Interviewer: The starting design is a nanobody against a bacterial DUF1844 domain-containing protein.

The target sequence is: MSETRDEGKEPINERDLFLGLVQSFQAAAMQQMGKVMNPFTEKIERDMAQAKLSIEMLEMLKTRTSGNLTGQEARFLNHVLTELRLNYVAESERGEGEAAKESGTPEDRKNPAKPEGPA

The nanobody starts as: QVQLQESGGGLVQAGGSLRLSCTTSGFPFIFAPNSWFRQAPGEEREFVGAIEPLGLSTYYADSVKGRFTISRDNAKNTFYLQMNSLKTEDTAVYYCAAHKYRGGRPSYETYWGQGTQVTVSS

Predicted structure:
């Protein structure tokens, strides 16, 4: 599902738009819960209120699209929501006592033209 | 497979303007955050600005705010950095980047261009 398509010349179809929109909210929520570094600052930054909003947007999307999704679309959306709900509960419980255990973890960069690795 | 290519760099007088372009291929970047960074010799890479997926929000470093503008043309898989009121301290190699979310071990995978030199003379 997350694999990049090889051809970039065809118009983006509705399935790709839907899956991409869902993944955009997934990424935002995970970043807002501190599970993924902010790609611009390269720091873990948490905003649990905003994460809740991102999840609620996806829950609204599920309700508004009920009966109109393909099996693949529905499975992906449900998988994402399950992941986000579990992480939200875990991070809410963790945030009460342990806010900063995750440090920035260096990630491999794929562009050899960049003079430094991840920072 | 995933490729980013900058263009538009060059030599420009202080106070002038320059527009950089970053063309992307290998997957649709409409749903990926895109950013510009720069690096002067002997310096650490510096964030310049970013545009969020779908183009709804842009962010800029304080040093360029009000002078630089990021935009995106999704039909061409291209995003831009418009640089106005250039100063000698803007001299650097400018890199474009696209940040692809990966859900397995959740992270952003960042893809970089080769860089384009911008030189601002007084």
């Amino acid at each position: 599902m997350s694999e990049t398509r090889d051809e970039g010349k065809e118009p983006i179809n509705e399935r790709d738009l839907f899956l991409g929109l869902v993944q955009s909210f997934q990424a935002a929520a995970m970043q807002q819960m501190g599970k993924v570094m902010n790609p611009f600052t390269e720091k873990i930054e948490r905003d649990m209120a905003q994460a809740k909003l991102s999840i609620e947007m996806l829950e609204m999307l599920k309700t508004r699209t009920s009966g109109n999704l393909t099996g693949q679309e529905a499975r992906f959306l449900n998988h994402v929501l399950t992941e986000l709900r579990l992480n939200y509960v875990a991070e809410s419980e963790r945030g009460e006592g342990e806010a900063a255990k995750e440090s920035g973890t260096p990630e491999d960069r794929k562009n050899p033209a960049k003079p430094e690795g991840p920072a | 497979q995933v490729q980013l290519q900058e263009s538009g760099g060059g030599l420009v007088q202080a106070g002038g303007s320059l527009r950089l372009s970053c063309t992307t291929s290998g997957f649709p970047f409409i749903f990926a955050p895109n950013s510009w960074f720069r690096q002067a010799p002997g310096e650490e890479r510096e964030f310049v600005g970013a545009i969020e997926p779908l183009g709804l929000s842009t962010y800029y470093a304080d040093s360029v705010k009000g002078r630089f503008t990021i935009s995106r043309d999704n039909a061409k898989n291209t995003f831009y950095l418009q640089m106005n009121s250039l100063k000698t301290e803007d001299t650097a190699v400018y890199y474009c980047a696209a940040h692809k979310y990966r859900g397995g071990r959740p992270s952003y995978e960042t893809y970089w261009g080769q860089g384009t030199q911008v030189t601002v003379s007084s």

How does it sit on the target?

Designer: It lies along a target helix and the loop that follows. Numbering each chain sequentially, without an antibody scheme, binder P33, S35, F47, A50, Y59 and H99 surround the target loop's F40. Binder F31 and Y101 rest on the helix, P106 and Y108 meet target V36, and binder P28 reaches target I12. All structures and outcomes here are computed, with nothing measured in an experiment.

Interviewer: The first mutant combines L54→F in CDR2 with K100→Q in CDR3. How does it fare?

Designer: It is superior by the score and becomes the working design. Leucine only grazes target L21, whereas phenylalanine rests against G20 and L21 in a shifted pose. A broad ring plausibly suits the space over a helical glycine. Binder position 100 loses a faint contact with target E3. Since the replacements come together, neither gets sole credit.

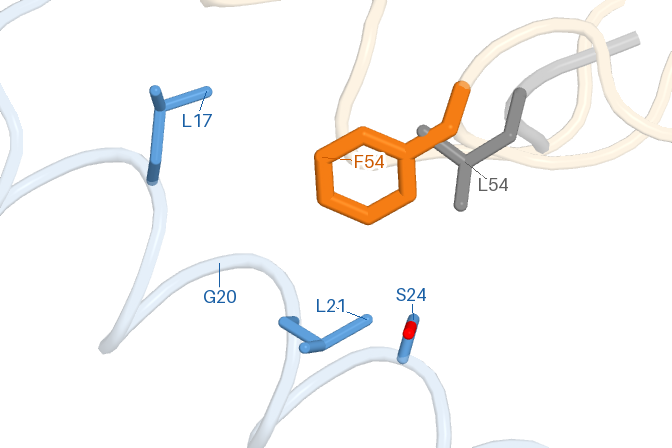
L54→F near target L17, G20, L21 and S24, with the old side chain gray, the new one orange and target residues blue. These views use one predicted model apiece and draw its polar contacts as dashes; a bond that most other predictions lack is treated as absent in the text.

Interviewer: What about P106→L with S107→K, both in CDR3?

Designer: The calculation strongly disfavors the pair. In the working design, the proline lies against target M30 and V36, and the serine brushes V36. The mutant cannot be placed reliably, so there are no new contacts to interpret.

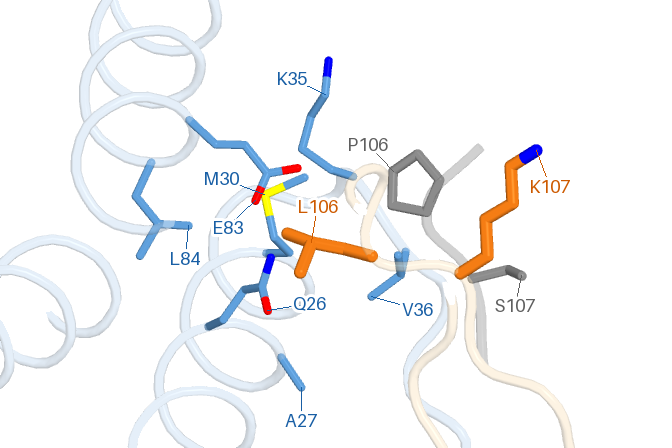
P106→L and S107→K laid onto the earlier pose, near target M30, K35 and V36.

Interviewer: And P28→R, in CDR1?

Designer: It is expected to be a weaker binder. The proline has no stable contact in the working design, while arginine reaches target G8 and I12 and hydrogen-bonds to the E10 backbone. The pose also moves: binder P106 leaves target M30 and V36 for a backbone hydrogen bond with M37, and binder Y108 bonds to target Q31. The lost packing may outweigh the gains, but the contacts don't settle it.

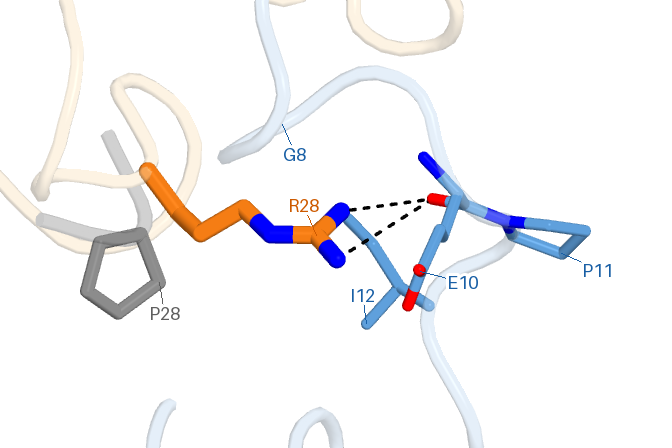
P28→R near target G8, E10 and I12, with the old binder laid onto the new pose.

Interviewer: What does S107→K do alone?

Designer: That mutant is inferior by the score. Lysine, like serine, only skims target V36, so its length and charge find no evident partner. Binder P106 again trades its packing for the bond to target M37, and binder P53 loses its contact with target S24.

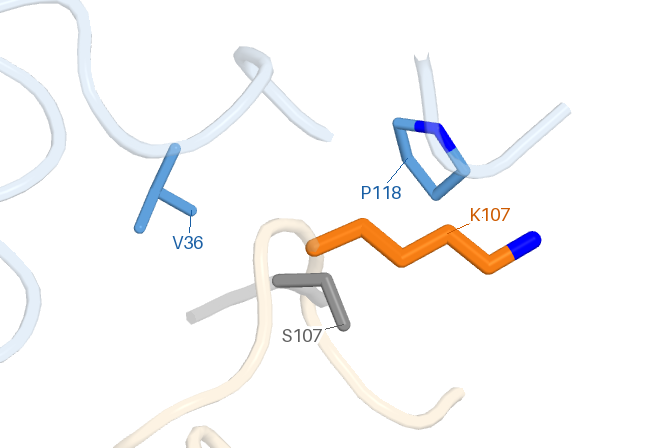
S107→K with target V36 and P118.

Interviewer: And P106→L alone?

Designer: By the model, it is less likely to bind. Proline's close fit against target M30 and V36 gives way to glancing contacts with those residues, K35 and E83. Leucine is also hydrophobic, which suggests that proline's compact shape or its restraint on the backbone matters here.

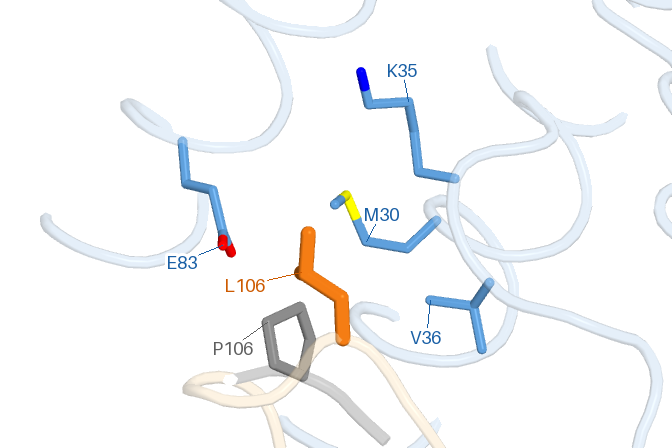
P106→L near target M30, K35, V36 and E83, with the old binder laid onto the new pose.

Interviewer: Staying in CDR3, how does G104→Y with P106→G turn out?

Designer: It is far inferior by the score. Position 104 makes no lasting target contact as either glycine or tyrosine. At 106, removing the ring gives up the packing on target M30 and V36, leaving light touches on K35 and V36. Moving a flexible glycine from one site to another may reshape the loop.

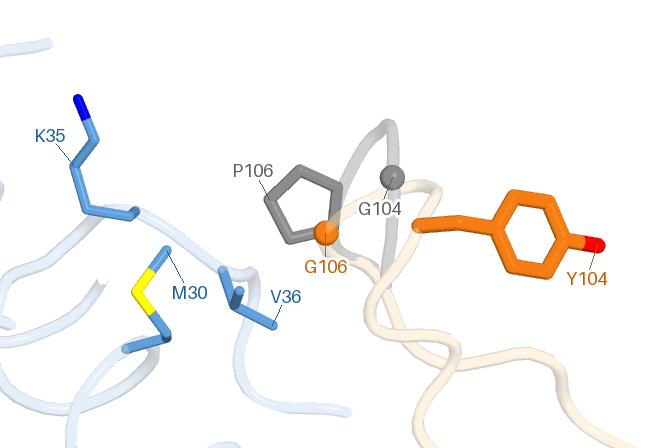
G104→Y and P106→G with target M30, K35 and V36.

Interviewer: What happens with P33→W in CDR1 and H99→M in CDR3?

Designer: The prediction is a much weaker binder. Both positions still contact target F40, methionine keeps target P39, and tryptophan adds target N38 and P39. But the pose shifts, taking binder P53 off target S24 and binder P106 off target M30 and V36. Extra bulk around F40 may spoil the fit elsewhere.

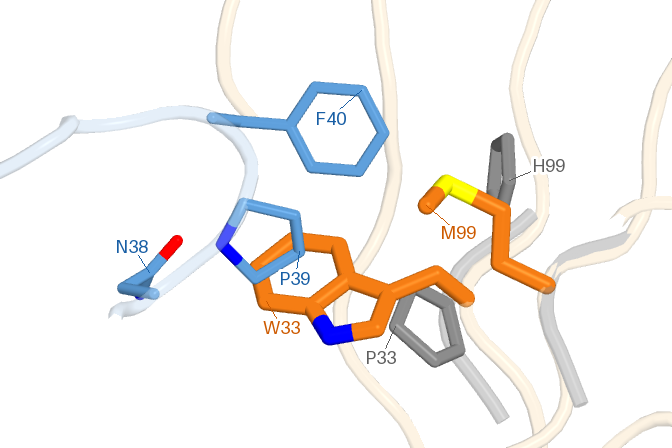
P33→W and H99→M near target N38, P39 and F40, with the old binder laid onto the new pose.

Interviewer: How about G104→L?

Designer: It is heavily disfavored by the calculation. Neither residue holds a target contact, yet the pose moves and binder P53 loses target S24. Glycine permits backbone angles that other residues resist, and a need for those would fit both this mutant and the one with tyrosine here.

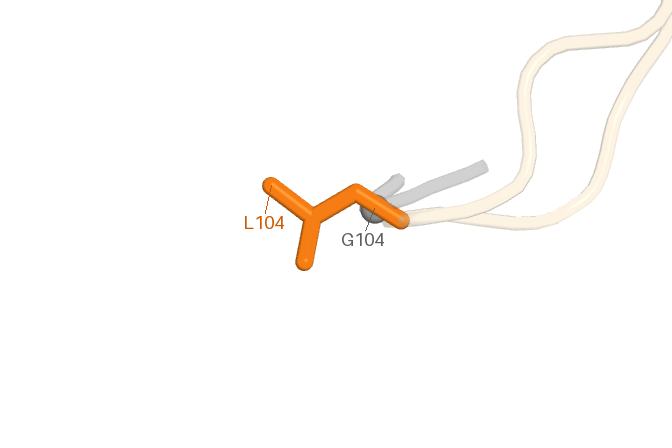
G104→L, with no target residue close enough to be drawn.

Interviewer: And H99→N?

Designer: The model makes binding much less likely. Histidine lies against target P39 and F40, and with asparagine no dependable pose emerges. A small polar amide is probably a poor substitute for a ring beside those two nonpolar side chains.

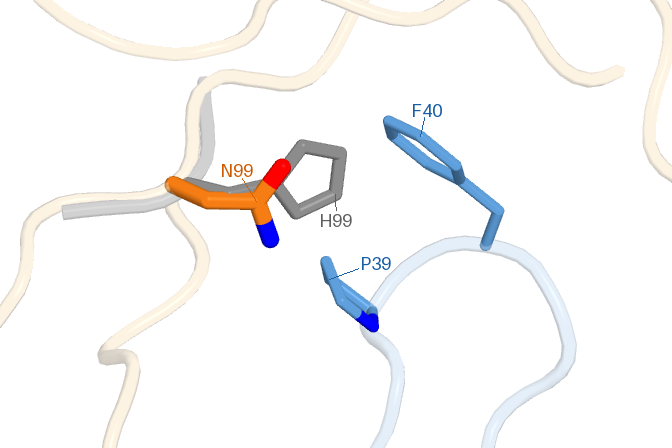
H99→N laid onto the earlier pose, beside target P39 and F40.

Interviewer: What comes of F54→Y together with Y101→S?

Designer: This mutant is expected to bind far more weakly. In the working design, binder F54 covers target G20 and L21, and binder Y101 covers target Q23, Q26 and A27. The mutant's placement is uncertain. It adds a hydroxyl at a nonpolar patch and removes a ring from the helix, and either could be costly.

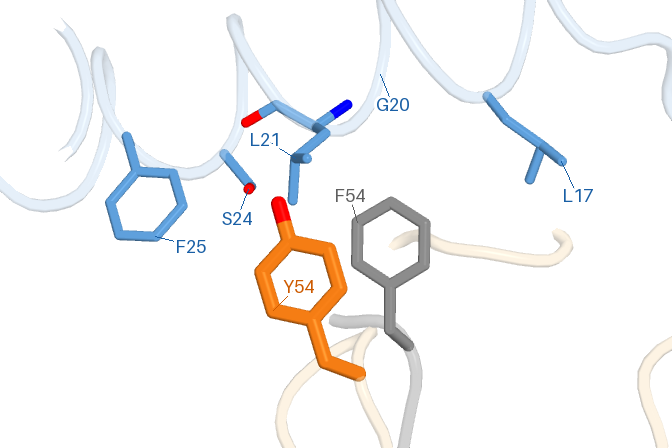
F54→Y laid onto the earlier pose, near target G20, L21 and S24.

Interviewer: What about G103→A, in CDR3?

Designer: The calculation favors it, so it joins L54→F and K100→Q in the working design. Glycine has no stable contact, and alanine just reaches target Q26. As the pose shifts, binder P106 exchanges its packing for the backbone bond to target M37, and binder Y108 bonds to target Q31. Those bonds also appear in disfavored mutants, so they cannot be the whole explanation. Alanine may steady the loop in a suitable shape.

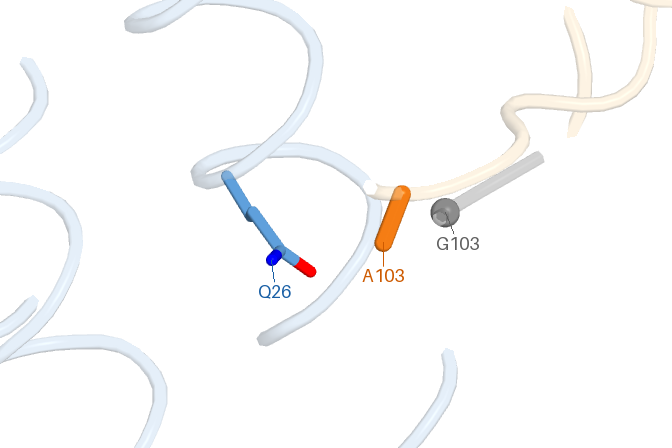
G103→A beside target Q26.

Interviewer: How does P106→V with Y108→F compare?

Designer: By the score, it is inferior to the new working design. Valine rests on target V36 but lacks the backbone bond to M37. Phenylalanine keeps tyrosine's contacts with target A27, V36 and P39, but has no hydroxyl to bond with Q31. Either loss could contribute.

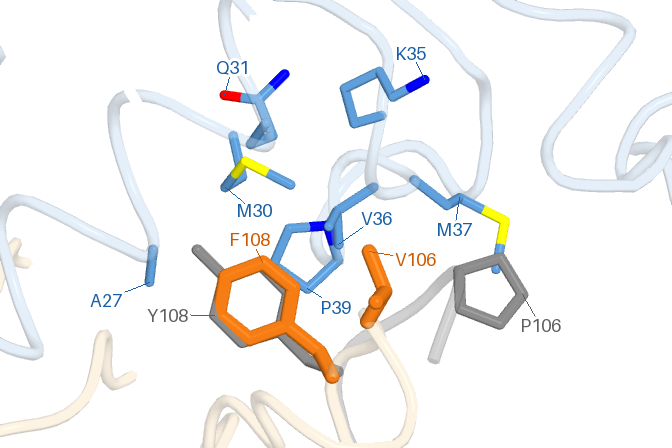
P106→V and Y108→F near target Q31, V36, M37 and P39, with the old binder laid onto the new pose.

Interviewer: And R105→P, in the same loop?

Designer: That one is far less likely to bind, by the model. Arginine only brushes target K35 and V36, and proline keeps neither contact. Next door, binder P106 returns to target M30 and loses its bond to M37. A second consecutive proline may force an unsuitable bend in the backbone.

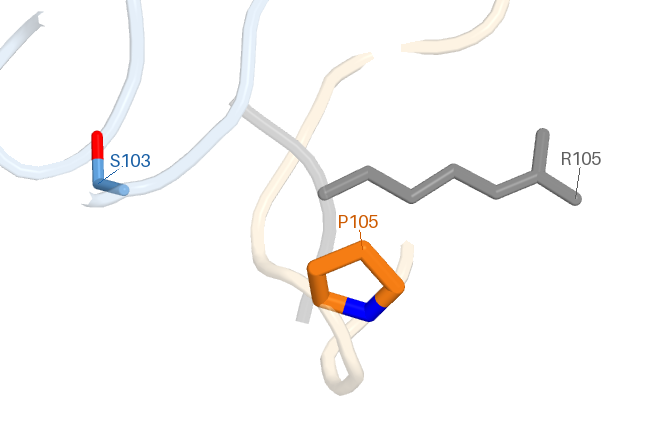
R105→P with target S103, the old binder laid onto the new pose.

Interviewer: What does S35→Y in CDR1 do?

Designer: It is strongly disfavored by the calculation. Serine sits against target F40, and the tyrosine mutant has no trustworthy pose. The likely reason is crowding, with the new ring taking space that F40 needs.

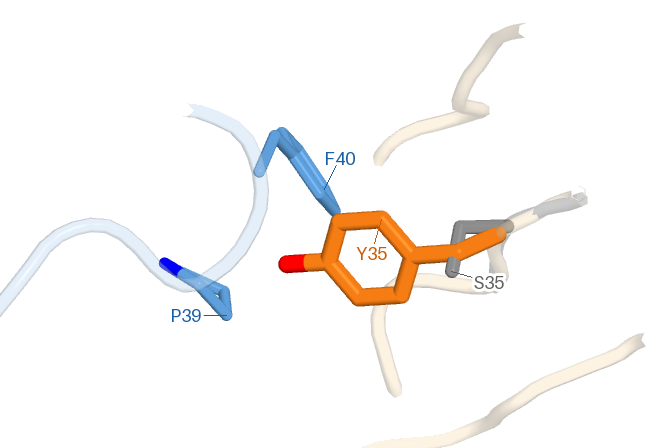
S35→Y laid onto the earlier pose, beside target P39 and F40.

Interviewer: How does P28→R fare on the present working design?

Designer: Here it is expected to be a stronger binder, and the replacement is kept. Proline scarcely reaches target I12, while arginine packs against it and hydrogen-bonds to the backbone of target G8 and E10. Its long side chain ends in hydrogen-bond donors, which suit a loop's exposed carbonyls. The same replacement is disfavored without G103→A, so its value depends on that alanine, perhaps because CDR3 then already suits the pose that arginine encourages.

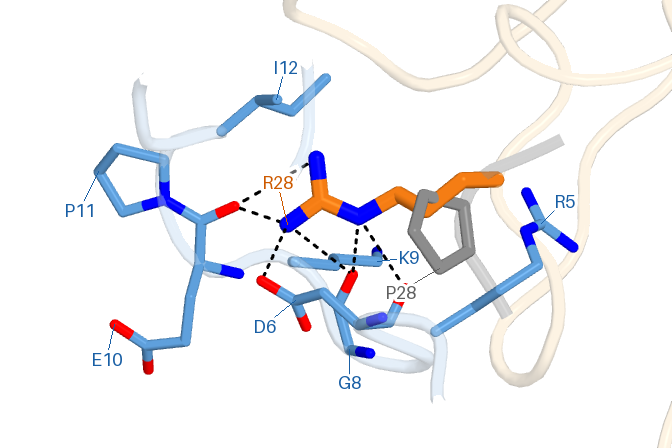
P28→R near target G8, K9, E10 and I12, with the old binder laid onto the new pose.

Interviewer: What about Y101→E, in CDR3?

Designer: By the score, it is greatly inferior. Tyrosine spreads across target Q23, Q26 and A27, whereas the glutamate mutant cannot be positioned with confidence. Glutamate offers a charge where those residues have none to complement it. Like the earlier serine, it also removes the ring, which suggests that the broad packing surface matters.

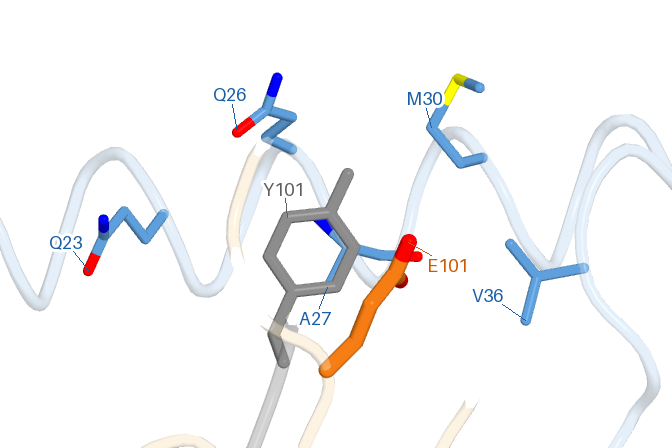
Y101→E near target Q23, Q26 and A27.

Interviewer: And Q100→K with P106→G?

Designer: The pair is predicted to be a weaker binder. Position 100 loses a faint contact with target Q23, and glycine at 106 grazes target K35 and V36 without the bond to M37. In the shifted pose, binder R28 gains a salt bridge with target D16 but loses its bond to E10, and binder Y108 leaves target A27. A looser loop could explain this, though the lysine's effect isn't separated.

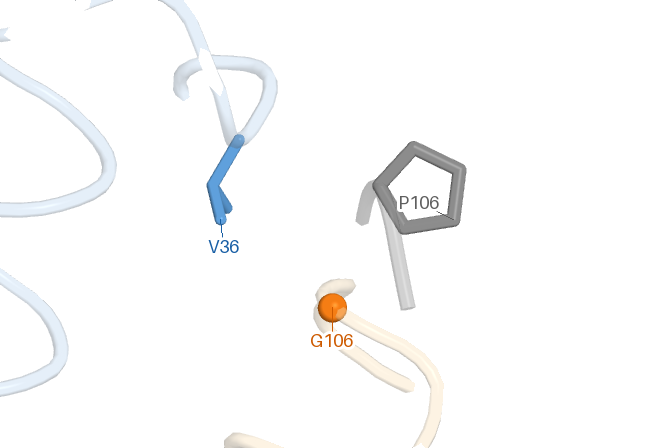
P106→G beside target V36, with the old binder laid onto the new pose.

Interviewer: Which design comes out best overall?

Designer: The one carrying P28→R, L54→F, K100→Q and G103→A. It is far superior to the start by the score, and its interface is predicted with confidence.

Its sequence is: QVQLQESGGGLVQAGGSLRLSCTTSGFRFIFAPNSWFRQAPGEEREFVGAIEPFGLSTYYADSVKGRFTISRDNAKNTFYLQMNSLKTEDTAVYYCAAHQYRAGRPSYETYWGQGTQVTVSS

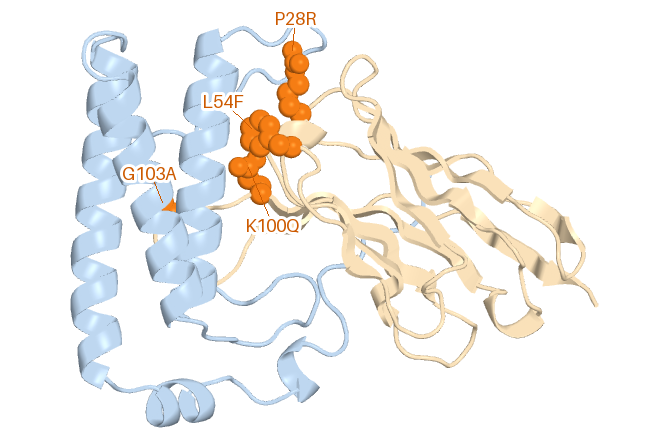
The whole final complex, with the target pale blue, the binder pale orange and the side chains that differ from the start as orange spheres.

Interviewer: So what does this target want from a binder?

Designer: The predictions favor a pocket for target F40, lined by binder P33, S35, F47, A50, Y59 and H99, with a small residue at 35 and histidine at 99. Along the target helix they favor aromatic rings, at binder F31, F54 and Y101, although F31 is never varied and F54 never changes alone.

Hydrogen bonds complete the modelled interface: binder P106 to the target M37 backbone, binder Y108 to target Q31, and binder R28 to the backbone of target G8 and E10. That arginine is favored only with alanine at binder position 103.

The predictions argue against crowding the pocket, removing the ring at binder 101, putting lysine at 107, or replacing binder G104 or P106. Proline at 105 is also disfavored. Several of these CDR3 positions hardly touch the target, so the shape of the loop appears to matter alongside the contacts it makes.